The starting design was a 115-residue nanobody that sat against its target, an mRNA interferase toxin of the RelE/StbE family (type II toxin-antitoxin system), using all three CDR loops and a little of its framework. The structures here were all modeled, so every effect on binding is a prediction rather than a measurement.

Target sequence: MKRPLLRSPAFVRAAQKLVKKNPDIIREFHSTLELLAENAFHPKLKTHKLKGKLEGSWACSVDYDLRILFDFVTFQGKEAILLLTLGTHKEVY

Starting nanobody: QLQLVESGGGLVQAGGSMRLSCAASRNIIVLFVGWHRQAPGKQRELVAKIYDEFPIYADSVKGRFTISRDNTKNTVYLQMNSLKVEDTAVYYCAAITSNTLEQYWGQGTQVTVSS

A model of the two together, with the target as the first chain:
Amino acid sequence: MKRPLLRSPAFVRAAQKLVKKNPDIIREFHSTLELLAENAFHPKLKTHKLKGKLEGSWACSVDYDLRILFDFVTFQGKEAILLLTLGTHKEVY
Amino acid sequence: QLQLVESGGGLVQAGGSMRLSCAASRNIIVLFVGWHRQAPGKQRELVAKIYDEFPIYADSVKGRFTISRDNTKNTVYLQMNSLKVEDTAVYYCAAITSNTLEQYWGQGTQVTVSS
């Protein structure tokens, strides 16, 4: 099931900063977003619920350190993914 | 420094309703604003949080509680309907910043639901 990706302003700012700082990650970042939209629970993504301060939200992996934070939401009558921000392992956990 | 101030708590009979408010001291860019609660002897748990128009609720409160916000007043509300004795807890407003994922807490407001 493919879900639309909704981009929060915080996510857009975080993504722009990431690409400027580490342009080599662009391909992996975009590939991860495509996979997330197509199958949010694909094993490569290591999708999981967050605990603690981010309880109620989810994370998936771009690489060994970088995570995409997101929620499943209802938008215009269908399930969608709200992209919240990016975080390193230390920032998220 | 962001300060969060809760109000609206008190005593209510089971089946009743109550509205909590959380006022922020200033308008900052936050990822989430929401509510957690802590009953005696239990861990603090998420009740509801909101980003923009998108609320997320704990399963135990879905259909009974509604979170909303008024950005013109820097205020987030929790409307609690069909209250149960197990909803008795101290309710805390919390916010998480979008840049650093830092968490800020209010002082808490007691909600007591009597049978």

Residues are numbered sequentially along each chain, not by an antibody scheme. In the binder's CDR1, L31 and F32 rested on target L84. In CDR2, K49 lay against target G56 and hydrogen-bonded to S57 and the backbone of E55. Nearby, binder Y51 met target S8, binder I56 met target D71, and binder F54 nestled among the target's L6, V73, F75 and L82.

CDR3 gathered around target K53, which the binder's I96, L101 and Q103 all contacted. From the framework, L46 leaned on target E55. This nanobody served as the initial working design.

## Tyrosine at 101

L101->Y, in CDR3, ranked far worse than the working design. The leucine had rested against target E91 while its backbone hydrogen-bonded to target K53. With tyrosine, the nanobody could not be placed reliably, leaving no new contacts to compare. One possibility is that a broad, rigid ring fitted poorly where the smaller leucine had sat.

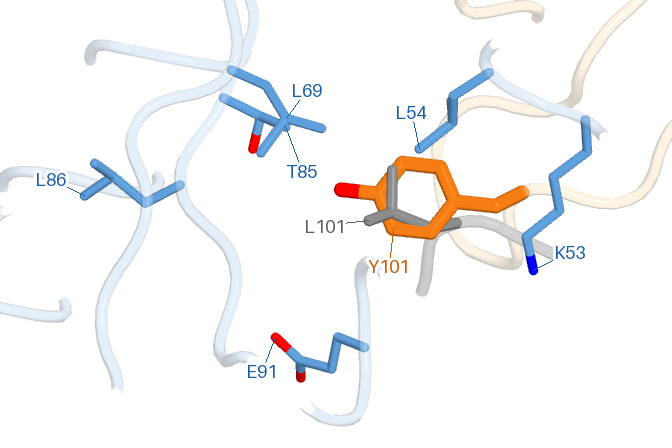
L101->Y near target K53, L54 and E91, with the old side chain in gray, the new one in orange and target residues in blue. Each close-up shows one of several predicted models, with close polar atoms joined by dashes; only those that persist from model to model count as bonds in the text.

## Lysine at 101

L101->K left the ranking about where it was. Lysine kept the contact with target E91 and hydrogen-bonded to the backbones of target K90 and E91. Its binder neighbor T100 took over the backbone bond to target K53, and also touched target L54 and bonded to the backbone of target V92. A long, flexible chain seemed an adequate substitute, but with no net gain, leucine stayed.

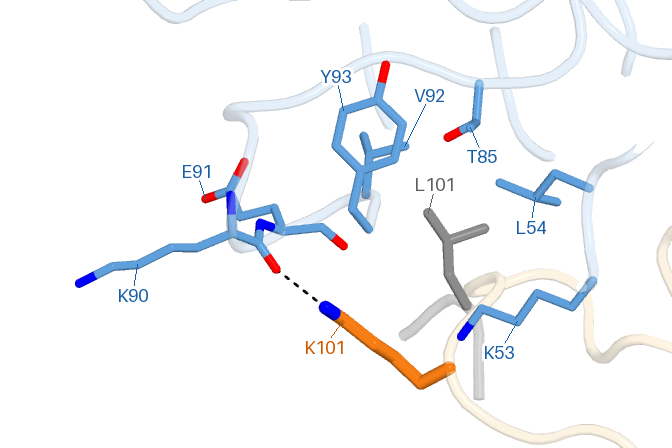
L101->K beside target K53, L54, K90, E91 and V92.

## Leucine at 29

The calculation was essentially indifferent to I29->L in CDR1. Isoleucine had only grazed target R13, and leucine did the same. Exchanging two hydrophobic side chains of equal size at the rim of the interface probably altered too little to matter, and the mutation was not kept.

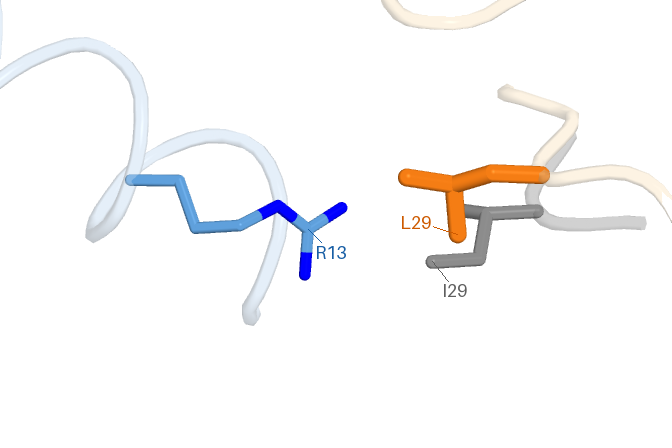
I29->L next to target R13.

## Leucine at 49

K49->L, in CDR2, was strongly disfavored. Lysine had lain against target G56 while hydrogen-bonding to target S57 and the E55 backbone. Leucine offers a hydrocarbon surface, but its side chain cannot donate a hydrogen bond. The mutant had no trustworthy pose, so blaming the loss of those polar links is an inference.

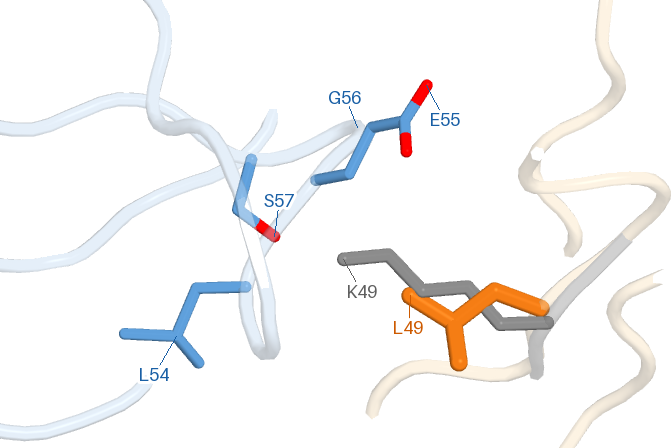
K49->L overlaid on the working design's pose, with target E55, G56 and S57.

## Phenylalanine at 101

With L101->F, the nanobody ranked worse. Leucine's contacts with target K53 and E91 gave way to a placement too uncertain to interpret. The penalty was smaller than for tyrosine, but both rings did less well than leucine or lysine, suggesting that this part of the target suited a nonaromatic chain.

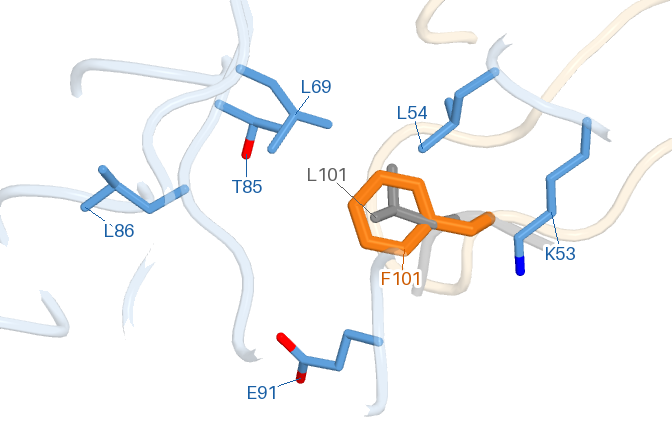
L101->F among target K53, L54, L69 and E91.

## Asparagine at 51

Y51->N, in CDR2, ranked about level with the working design and was not adopted. Tyrosine had touched target S8, whereas the shorter asparagine sat on target L82 and L84. Elsewhere, binder L31 gained a contact with target T85, and binder L46 lost its contact with target E55. These gains and losses may have roughly canceled.

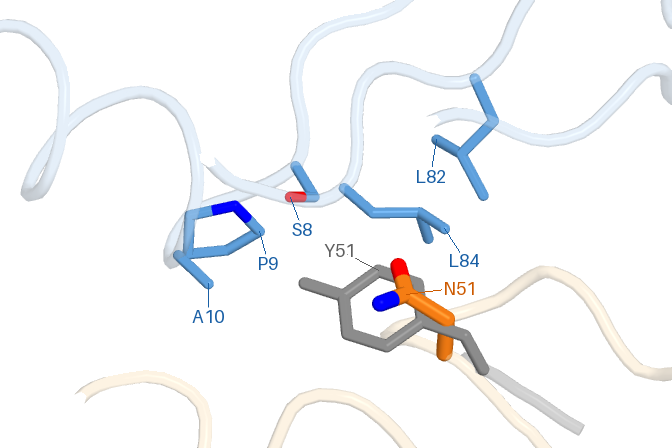
Y51->N with target S8, L82 and L84.

## Phenylalanine at 51

The calculation disfavored Y51->F. The mutation removed only the hydroxyl from the side chain that had met target S8, yet the model no longer settled on a dependable arrangement. Since asparagine had been tolerated, a polar group may have mattered more here than a ring, although no hydrogen bond from the tyrosine to the target had been seen.

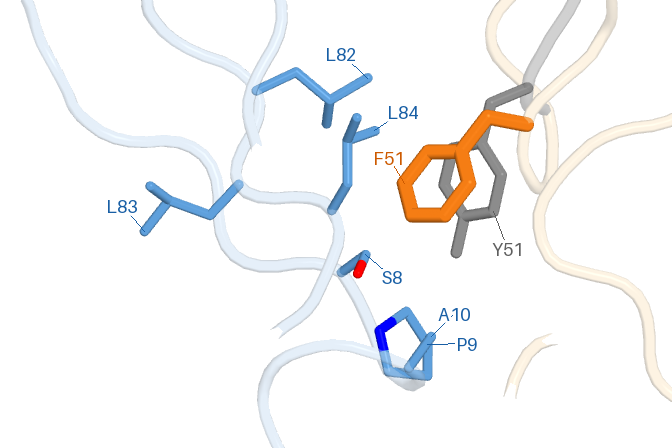
Y51->F near target S8, P9, L82 and L84.

## Phenylalanine at 49

K49->F ranked far below the working design. Where lysine had hydrogen-bonded to the target loop running from E55 to S57, phenylalanine brought a bulky ring with neither a charge nor a donor. No convincing complex emerged. As with leucine, hydrophobic surface appeared to be a poor trade for lysine's polar tip.

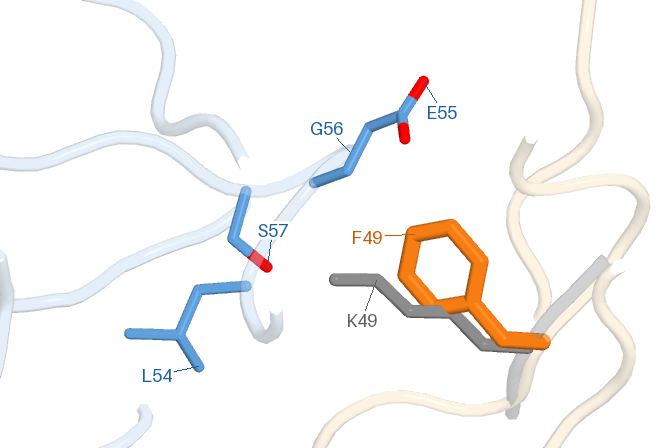
K49->F superimposed on the working design's pose beside target E55, G56 and S57.

## Glutamine at 49

K49->Q was heavily disfavored by the calculation. Glutamine can donate hydrogen bonds and might in principle have replaced lysine's links to target E55 and S57, but the mutant's position on the target was unresolved. Polarity alone therefore seemed insufficient. Leucine, phenylalanine and glutamine all lack lysine's positive charge and long, flexible reach, and either feature could have been what counted.

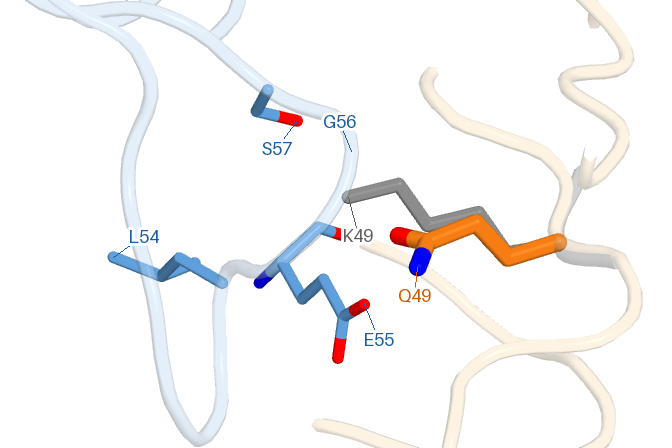
K49->Q laid onto the working design's pose, alongside target L54 through S57.

## Glycine at 101

L101->G produced a far worse ranking. Glycine could in principle still make leucine's backbone bond to target K53, but it has no side chain to set against target E91, and it makes a loop more flexible. Lost packing and a looser CDR3 were both plausible causes, and without a reliable pose they could not be separated.

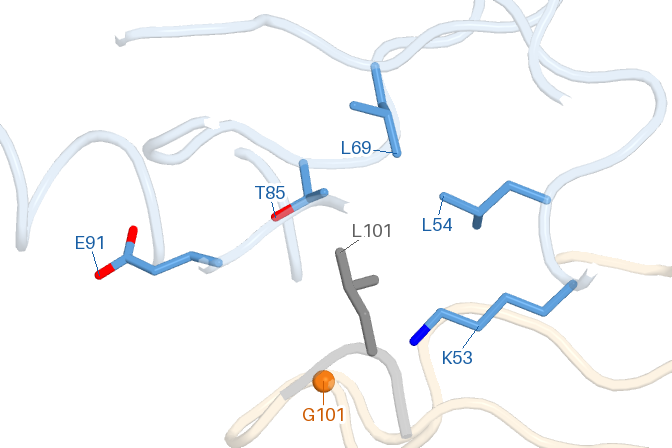
L101->G with target K53, L54, L69, T85 and E91.

## Lysine at 51

Y51->K made no appreciable difference to the ranking. In place of tyrosine's contact with target S8, lysine formed a salt bridge with target D71 and hydrogen-bonded to target S57 and the G56 backbone. Binder L31, F32 and D52 picked up contacts with target T85, L54 and S8, respectively.

In exchange, binder L46, K49 and I56 lost their respective packing against target E55, G56 and D71. An attractive new salt bridge can evidently come with costs to its neighbors. The working design kept its tyrosine.

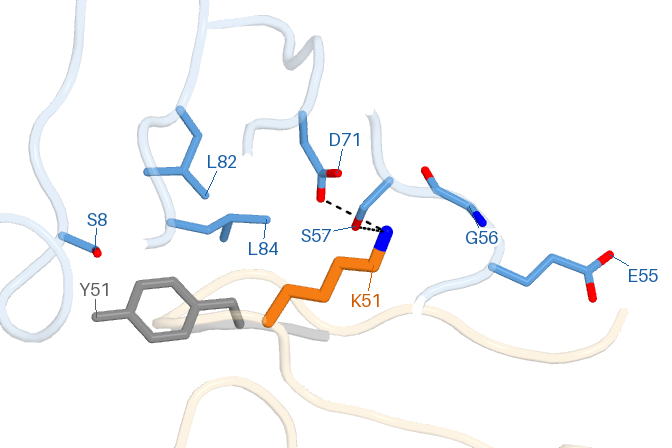
Y51->K among target S8, G56, S57 and D71.

## Threonine at 51

Y51->T ranked better and was carried into the working design. Threonine gave up tyrosine's contact with target S8, hydrogen-bonded to target D71 and sat against target L82 and L84. Its hydroxyl and methyl groups plausibly suited a patch where an acid lies beside two leucines.

The surroundings shifted too. Binder K49 lost its bond to the target E55 backbone but gained a salt bridge with target D71. Binder F32 moved from target L84 to L54, and binder L31 reached target T85. Asparagine had met the leucines and lysine had met the acid, each without benefit, so engaging both may have made the difference.

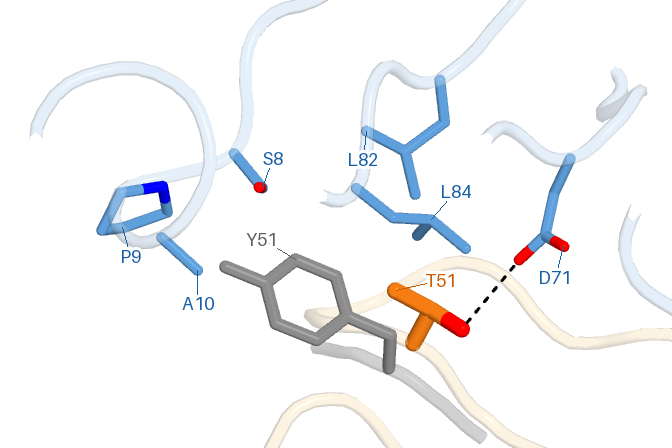
Y51->T beside target S8, D71, L82 and L84.

## Glutamate at 101

Against the updated working design, L101->E ranked worse. Leucine's backbone had bonded to target K53, whereas glutamate held no lasting contact with the target. Repulsion from nearby target E91 is a reasonable explanation, and it fits the earlier tolerance of positively charged lysine at this position.

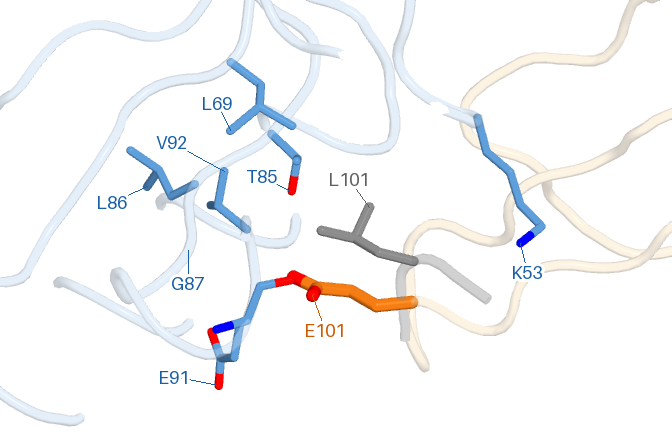
L101->E near target K53, L69, T85 and E91.

## Asparagine at 32

F32->N, in CDR1, was neither favored nor disfavored. Phenylalanine had rested on target L54, and asparagine made no persistent contact, but binder I96 packed against L54 in the mutant. That compensation may explain why losing a large hydrophobic side chain cost so little. F32 remained in the working design.

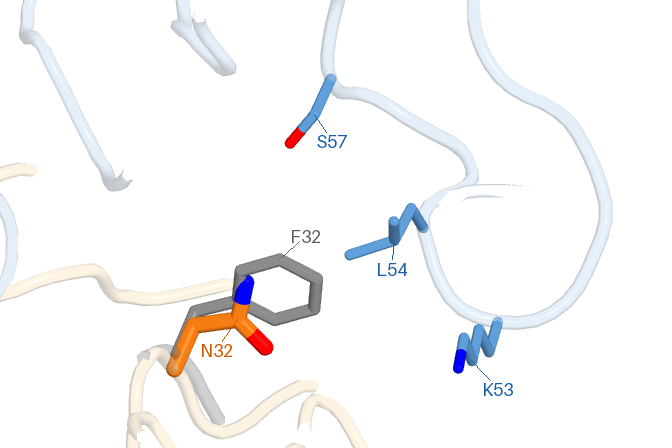
F32->N with target K53, L54 and S57.

## Threonine at 99

The ranking held roughly steady with N99->T in CDR3, and the mutation was left behind. Neither side chain engaged the target consistently. The hydrogen bond between binder T51 and target D71 disappeared in this model without an evident penalty, a reason not to credit the gain at position 51 to that bond alone.

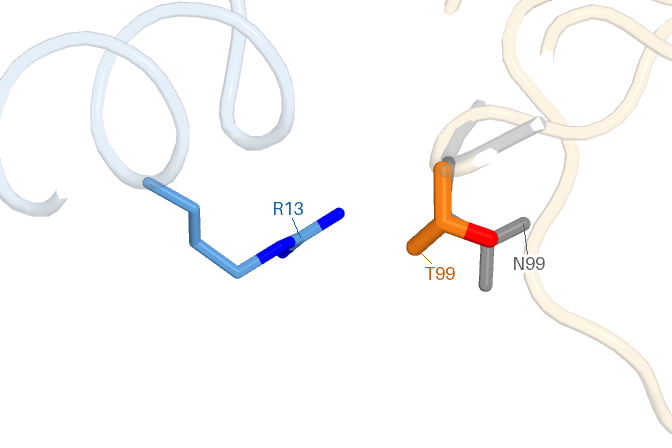
N99->T shown with target R13.

## Leucine at 52

D52->L, in CDR2, was strongly favored and joined T51 in the working design. Aspartate had made no stable contact with the target, while leucine settled against target S8 and P9. Proline's ring offers a nonpolar surface that suits leucine, whereas a charged aspartate is costly to pull away from water. The mutation probably turned an idle position into a useful hydrophobic contact.

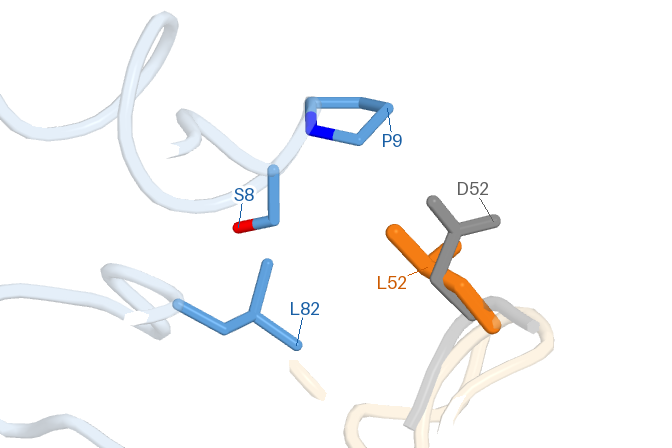
D52->L beside target S8, P9 and L82.

## Threonine at 55

P55->T, in CDR2, ranked much like the working design, so proline stayed. Neither residue kept in touch with the target. Binder K49 exchanged its packing on target G56 for a hydrogen bond to that residue's backbone, and binder L101 gained a contact with target L69. These indirect adjustments apparently added up to little.

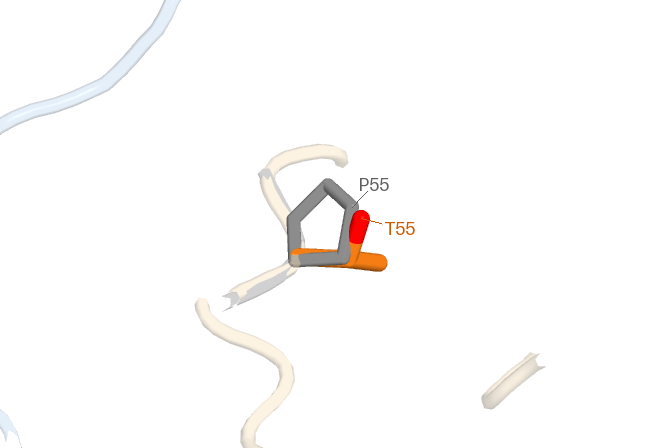
P55->T, with no target residue near enough to be drawn.

## Tyrosine at 54

F54->Y came out about even and was not retained. Tyrosine occupied the same hydrophobic patch as phenylalanine, formed by target L6, V73, F75 and L82. The shared ring presumably did the packing, with the added hydroxyl bringing neither a new bond nor an obvious clash.

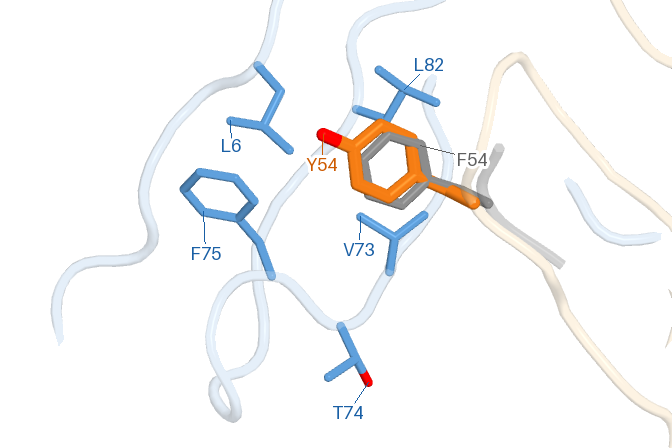
F54->Y among target L6, V73, F75 and L82.

## Threonine at 96

The calculation favored I96->T in CDR3, and it entered the working design. Isoleucine had simply leaned on target K53, while threonine hydrogen-bonded to that residue's backbone. Binder K49 also gained a bond to the backbone of target G56. Threonine keeps isoleucine's branching in a smaller, polar side chain, which likely suited a target loop with backbone groups available for bonding.

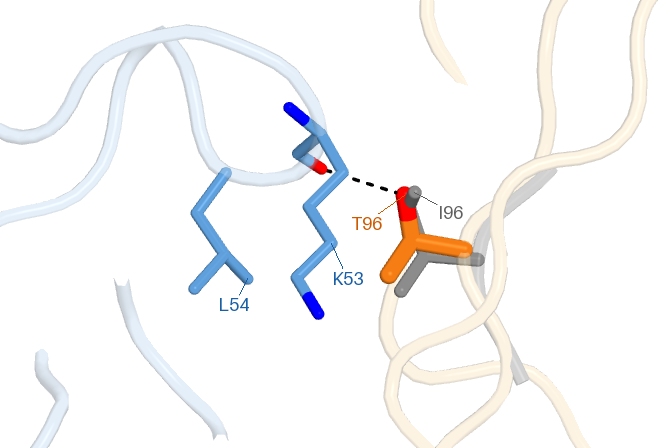
I96->T next to target K53 and L54.

## The resulting nanobody

The best design overall carried Y51->T + D52->L + I96->T. It ranked far better than the starting nanobody, and its interface was predicted with confidence.

Final sequence: QLQLVESGGGLVQAGGSMRLSCAASRNIIVLFVGWHRQAPGKQRELVAKITLEFPIYADSVKGRFTISRDNTKNTVYLQMNSLKVEDTAVYYCAATTSNTLEQYWGQGTQVTVSS

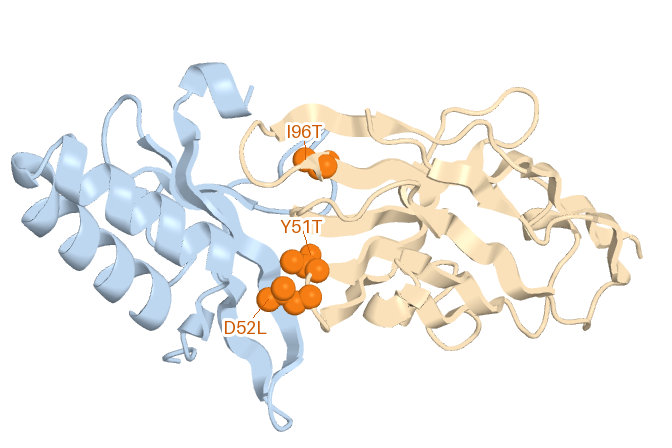
The whole final complex, with the target in pale blue, the binder in pale orange and the side chains from Y51->T + D52->L + I96->T as orange spheres.

## What this target wants from a binder

The predictions favored an interface built mainly on CDR2. Binder position 49 called for lysine, which in the final model bonded to target G56 and S57 and paired with D71. Position 51 did best with threonine, small and partly polar, between target D71, L82 and L84. Leucine at 52, covering target S8 and P9, gave the largest predicted gain, and either phenylalanine or tyrosine at 54 covered the hydrophobic patch around target V73 and F75.

In CDR3, the calculation preferred threonine to isoleucine at 96, where it bonded to the target K53 backbone, and accepted leucine or lysine at 101, beside target E91. Binder L31, L46, I56 and Q103 supplied further packing but were never varied. Positions 29, 32, 55 and 99 each tolerated the one substitution tried.

The predictions argued against replacing binder K49 with an uncharged residue, against phenylalanine at 51, and against an aromatic ring, glycine or glutamate at 101. Overall, they favored hydrogen-bond donors facing the target's K53 to S57 loop, a positive charge near its D71, and hydrophobic side chains over its P9 and the nonpolar face of its strands.